# Mutations in a minibinder against a bacterial flavin reductase family protein

Target, a bacterial flavin reductase family protein: MRRRGRTDGAAVISLDPASLNPTRSYLLQIACIQPRPIALVATCSAAGVVNLAPFSYFTGVASTPPTLCLSISRRQPEKDTYANLLATRELVVHMVDRPMAERMVACSADYPPEVNELATCGFTAVASEVVKPPRVAEAPIAMECRLRQVVEVVEGDHGAHLVLATILRYHVSEAVWNGGRIDSTPLDPIGRLGGQSYCTCRTRFDLPRPPKP

Starting minibinder: RDGDDEDDKMRGFARRVLRKLARLMREFREAEANGEMTPEMRERFFRRFRELAEELALVIEYLAENSQN

All structures and effects on binding described here were predicted computationally, not measured in a laboratory.

## Trial 1: Arg1 to Gly, Asp5 to Thr, Arg16 to His and Tyr62 to Asp

These four mutations of the starting design were together predicted to be damaging. Gly1 lost the backbone hydrogen bonds to target Arg75 and Asp110, while Thr5 settled against target Ser108. His16 stayed beside target Asp157 and His158 but lacked the arginine's hydrogen bond, and Asp62 only grazed target Leu27, where the tyrosine ring had rested. No single loss could be blamed, and the starting design remained the running best.

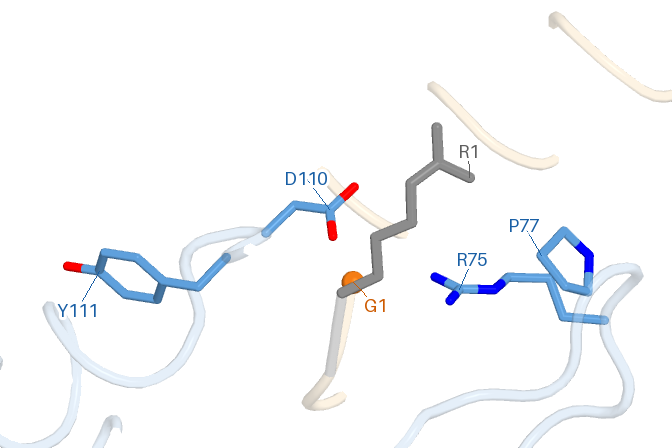
Arg1 to Gly near target Arg75 and Asp110, with the old side chain in gray, the new one in orange and target residues in blue. Each close-up shows one of several predicted models, with close polar atoms joined by dashes; only those that persist from model to model count as bonds in the text.

## Trial 2: Asp5 to Glu

Lengthening this acid in the binder's first helix was predicted to be advantageous. Asp5 had only brushed target Lys79 and Ser108. Glu5 lay against target Phe55 and Ser56, hydrogen-bonded to the serine's backbone and side chain, and formed a salt bridge with target Arg192. The extra methylene probably brought the carboxylate within reach of these partners. Binder Asp4 also gained a backbone hydrogen bond to target Ser108, and the variant became the running best.

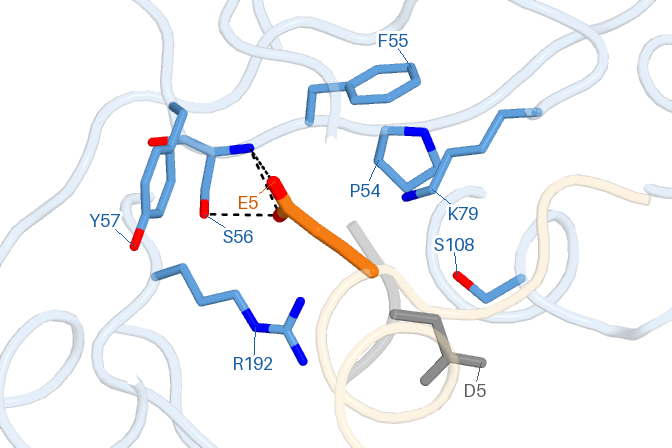
Asp5 to Glu, with target Phe55, Ser56, Lys79, Ser108 and Arg192.

## Trial 3: Gly3 to Pro

Proline in the binder's N-terminal loop was predicted to be tolerated. Like the glycine, it made only glancing contact around target Ser108. Binder Arg1 and Asp4 lost backbone hydrogen bonds, while Arg1 and Glu6 gained some packing, so the changes may have offset each other. Gly3 was retained.

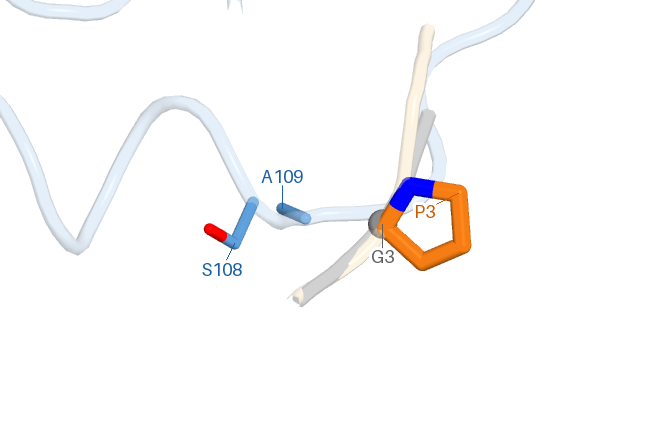
Gly3 to Pro beside target Ser108 and Ala109.

## Trial 4: Asp4 to Lys, Phe13 to Leu, Glu55 to Asn and Leu58 to Met

The model predicted this combination to be severely damaging, and it was discarded. The binder could not be placed reliably, leaving only the old contacts to interpret. Asp4 had paired with target Arg192, which a lysine might repel. Phe13 had nestled among target Pro22, Thr23, Tyr26 and His158. In the second helix, Glu55 had hydrogen-bonded to target Thr23, and Leu58 had leaned on Thr23 and Arg24. Any of these could have mattered.

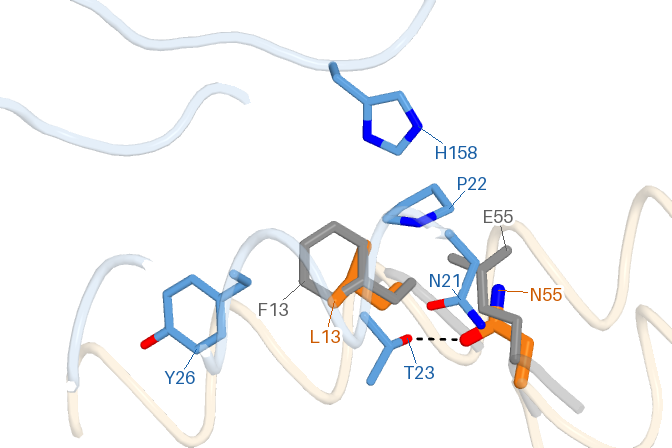
Phe13 to Leu and Glu55 to Asn, with target Asn21, Pro22, Thr23, Tyr26 and His158.

## Trial 5: Glu6 to Arg

This single charge reversal in the first helix was predicted to be severely damaging. Glu6 had formed salt bridges with target Arg36 and Arg192, accepted a hydrogen bond from the Gly195 backbone and lain against Ile30. The mutant yielded no trustworthy binding arrangement, plausibly because a bulky cation cannot occupy a site lined by arginines. Glu6 was kept.

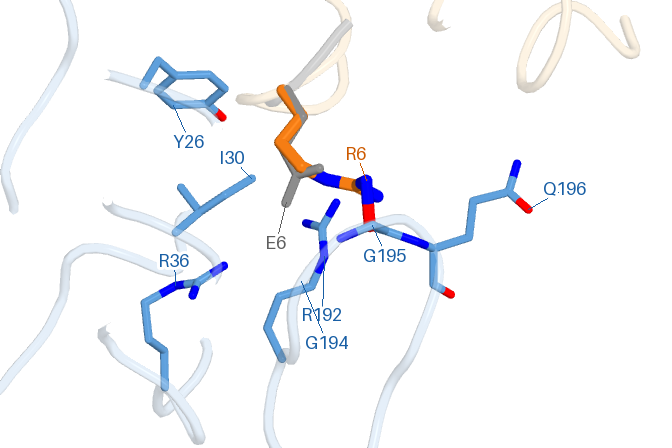
Glu6 to Arg, with target Ile30, Arg36, Arg192 and Gly195.

## Trial 6: Leu58 to Ile

Exchanging these isomers in the second helix was predicted to be tolerated. Isoleucine covered target Thr23 and Arg24 as leucine had, suggesting that this patch accepts either branching pattern. The running best kept Leu58.

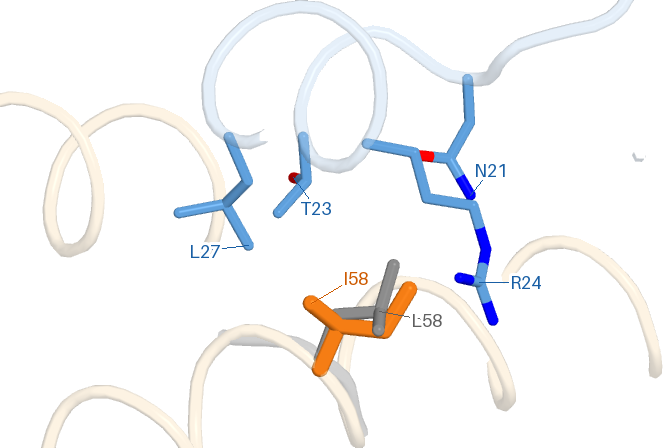
Leu58 to Ile beside target Thr23, Arg24 and Leu27.

## Trial 7: Arg1 to Gly, Arg23 to Glu and Asn66 to Phe

Together, these mutations were predicted to be tolerated. Gly1 gave up the arginine's salt bridge with target Asp80, but its backbone hydrogen-bonded to target Asn51, Asp80, Tyr111, Pro112 and Glu117. Binder position 23 had no lasting target contact in either form. Phe66, late in the second helix, extended its packing from target Gly195 to Gln196, while binder Tyr62 lost contact with Gly195. None of the mutations was adopted here.

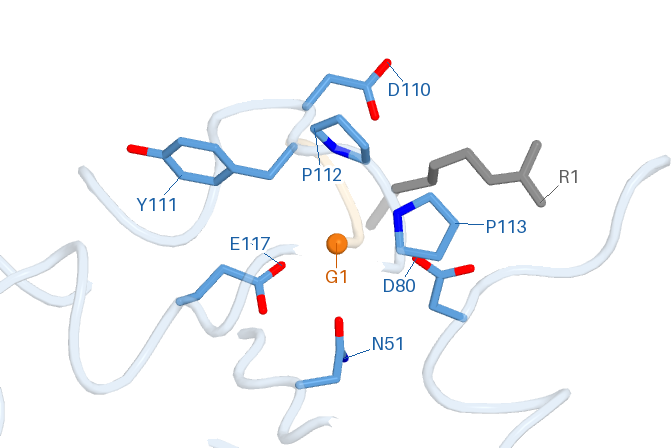
Arg1 to Gly, with target Asn51, Asp80, Tyr111, Pro112 and Glu117.

## Trial 8: Arg19 to Tyr

Tyrosine at this first-helix position was predicted to be tolerated. It removed the salt bridge to target Asp157 and found no stable replacement, implying that this ion pair contributed little. The running best was unchanged.

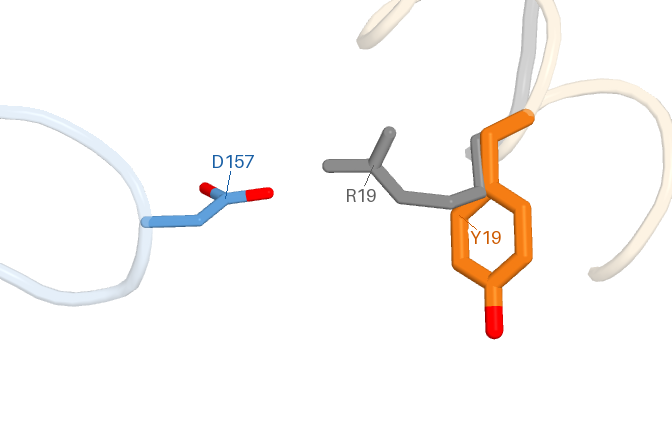
Arg19 to Tyr near target Asp157.

## Trial 9: Glu55 to Tyr

This mutation was predicted to be damaging and was not kept. Glu55 had hydrogen-bonded to both the backbone and the side chain of target Thr23. The tyrosine spread over target Asn21, Pro22 and Thr23 without those bonds. Thr23 lies near the start of a helix, where exposed backbone amides favor an acceptor such as a carboxylate, and the wider contact apparently could not compensate.

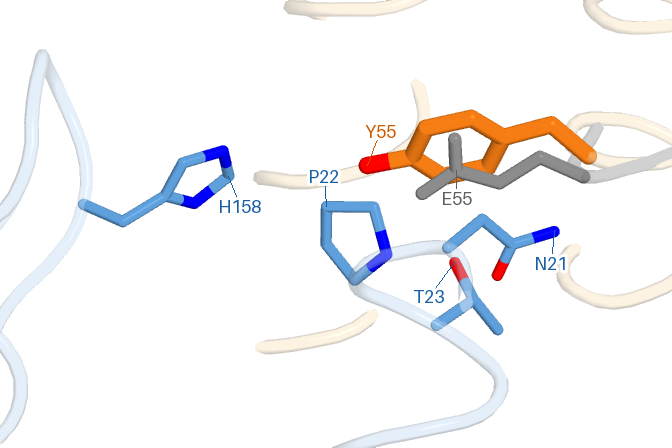
Glu55 to Tyr, with target Asn21, Pro22 and Thr23.

## Trial 10: Gly12 to Asn, Arg16 to Ile and Asn66 to Phe

The prediction for this set was advantageous, and it joined Glu5 in the running best. Where Gly12 had made no sustained contact, Asn12 hydrogen-bonded to the backbone of target Arg74 and touched Arg75. Ile16 remained against target Asp157 and His158 without the arginine's hydrogen bond. Phe66 again covered target Gly195 and Gln196. The added contacts may explain the gain, although no mutation was tested alone.

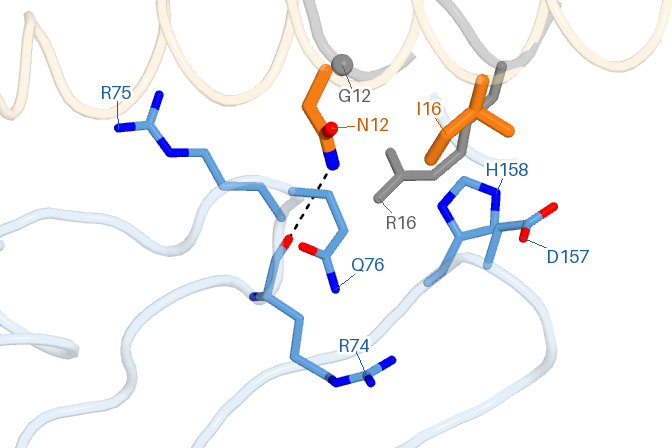
Arg16 to Ile and Gly12 to Asn, with target Arg74, Arg75, Asp157 and His158.

## Trial 11: Lys20 to Tyr, Glu55 to Tyr and Asn69 to Gln

In combination, these mutations were predicted to be damaging, and none was retained. Tyr20, in the first helix, gained a hydrogen bond to target Asp157, which the lysine had scarcely reached. The binder's last residue stayed clear of the target. Tyr55 again lacked the hydrogen bonds to target Thr23, making it the likeliest cause given its effect alone in trial 9.

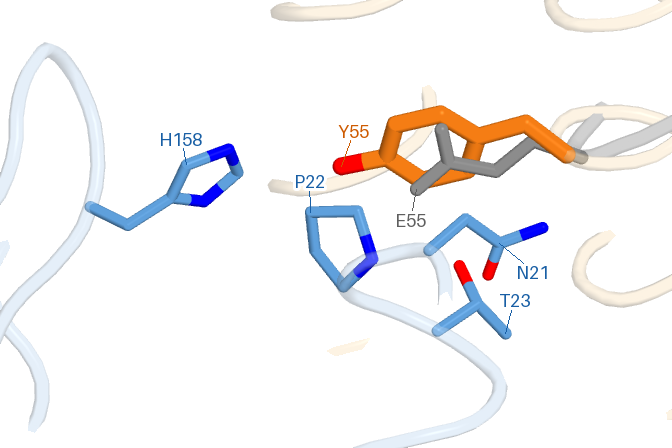
Glu55 to Tyr beside target Asn21, Pro22, Thr23 and His158.

## Trial 12: Arg1 to Gly

On its own, glycine at the N-terminus was predicted to be tolerated. Arg1 had rested on target Tyr111, with a backbone hydrogen bond to Asp80. Gly1 re-formed the broader backbone network of trial 7, while binder Asp2 gained a backbone bond to target Glu117 and lost its salt bridge with target Arg75. The extra hydrogen bonds brought no clear net benefit, and Arg1 stayed.

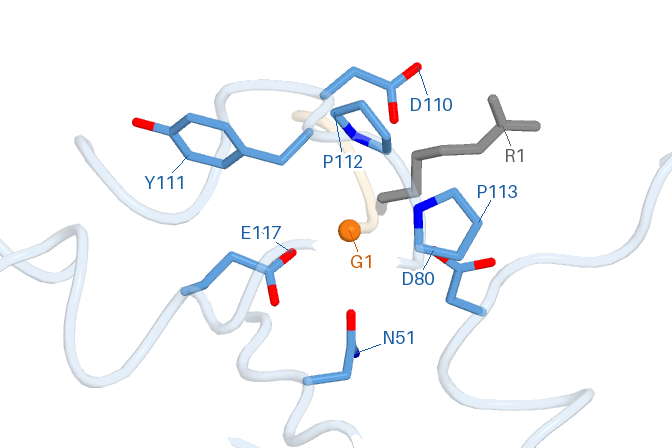
Arg1 to Gly among target Asn51, Asp80, Tyr111, Pro112 and Glu117.

## Trial 13: Glu5 to Asp, Arg19 to Lys and Glu55 to Ile

Severe damage was predicted for this set, and it was dropped. The shorter Asp5 withdrew from target Phe55 and Ser56 to lie against Ser108. Ile55 touched only target Asn21 and could not hydrogen-bond to Thr23. Lys19 lost the salt bridge with target Asp157, but that had appeared dispensable in trial 8, so the loss of both glutamates was the more plausible explanation.

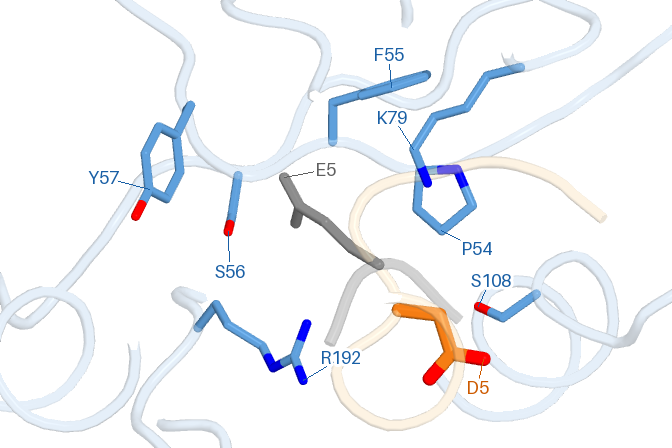
Glu5 to Asp, with target Phe55, Ser56, Ser108 and Arg192.

## Trial 14: Arg1 to Gly, Gly3 to Pro, Val17 to Ile and Gln68 to Pro

This combination was predicted to be advantageous and became the running best. Gly1 made its backbone network again, and Pro3 now rested on target Asp110. Ile17, in the first helix, just reached target Thr23, while Pro68 in the tail made no steady contact. Binder Glu5 regained a salt bridge with target Arg192, although Asn12 lost its bond to target Arg74. Gly1 and Pro3 had each been neutral alone, so they may have cooperated to settle the loop, but the other two mutations could also have contributed.

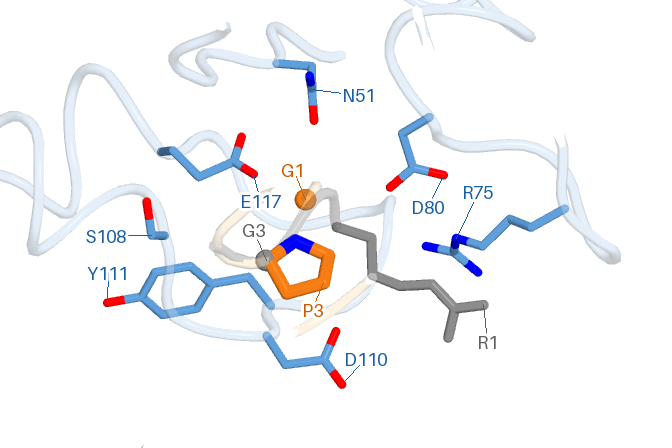
Arg1 to Gly and Gly3 to Pro, with target Asn51, Asp80, Ser108, Asp110, Tyr111 and Glu117.

## Trial 15: Glu27 to Asp

Shortening this first-helix acid was predicted to be tolerated. Neither side chain engaged the target, and the charge was conserved. The running best kept Glu27.

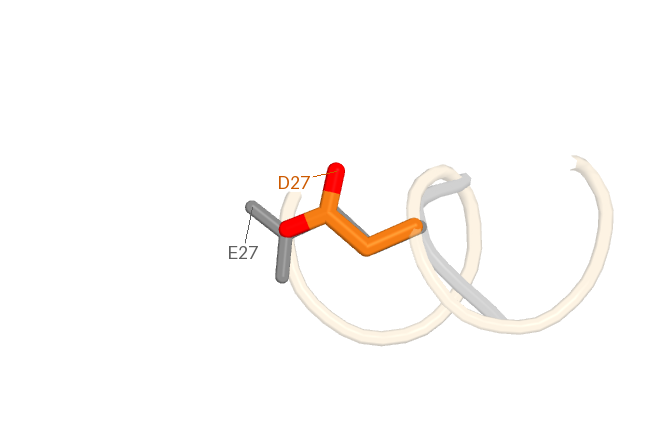
Glu27 to Asp, with no target residue close enough to be drawn.

## Trial 16: Asp2 to Asn, Asp4 to Asn, Asn12 to Glu and Phe66 to Tyr

These mutations were jointly predicted to be severely damaging and were not adopted. Asn2 kept side-chain hydrogen bonds to target Asn51 and Thr81 but lost those to the Asp80 and Thr81 backbone, and binder Gly1 lost part of its network. Asn4 could not form the salt bridge with target Arg192. Glu12 lay against target Arg75, and Tyr66 kept its packing but lost the backbone bond to target Gln196. Neutralizing the loop's acids was a likely, though unisolated, cause.

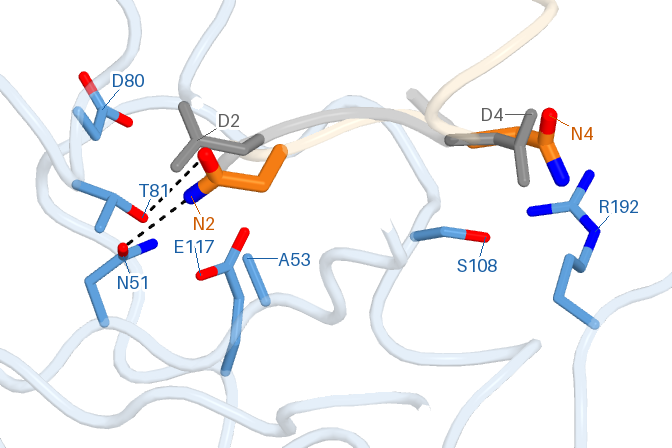
Asp2 to Asn and Asp4 to Asn, with target Asn51, Asp80, Thr81, Ser108 and Arg192.

## The final design

The best design came from trial 14 and was predicted to be far better than the start, with a confidently modelled interface. It carried the new residues Gly1, Pro3, Glu5, Asn12, Ile16, Ile17, Phe66 and Pro68.

Final sequence: GDPDEEDDKMRNFARIILRKLARLMREFREAEANGEMTPEMRERFFRRFRELAEELALVIEYLAEFSPN

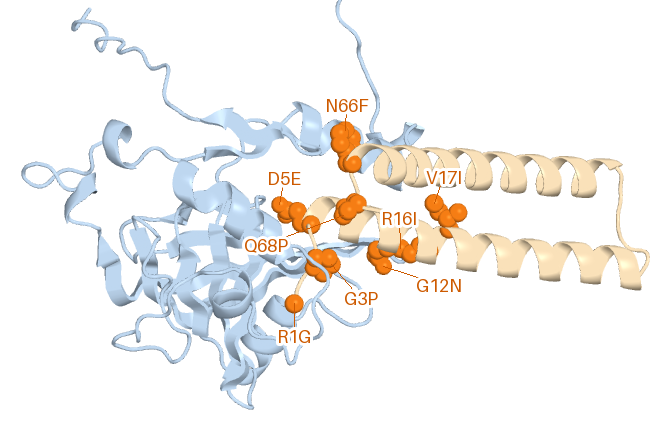
The final complex, with the target in pale blue, the binder in pale orange and side chains that differ from the start as orange spheres.

## What the predictions favor

Above all, the predictions favored an acidic N-terminal segment on the binder. Glu6 paired with target Arg36 and Arg192, and position 5 needed the length of glutamate to reach target Ser56. Asp2 and Asp4 also appeared valuable, though they were mutated only in combinations. On the second helix, Glu55 supplied the favored acceptor for target Thr23.

Binder Met10, Phe13, Leu58, Val59 and Tyr62 formed a largely nonpolar face against the target helix spanning Pro22 to Leu27. Of these, only position 58 was varied alone, and it accepted isoleucine. Gly1 with Pro3, and Asn12 with Ile16 and Phe66, were favored as parts of larger sets, whereas positions 19 and 27 tolerated the single changes tried.

The predictions argued against a positive charge at position 6, a shorter acid at position 5 and trading the hydrogen bonds of Glu55 for bulk, and more tentatively against neutralizing Asp2 and Asp4.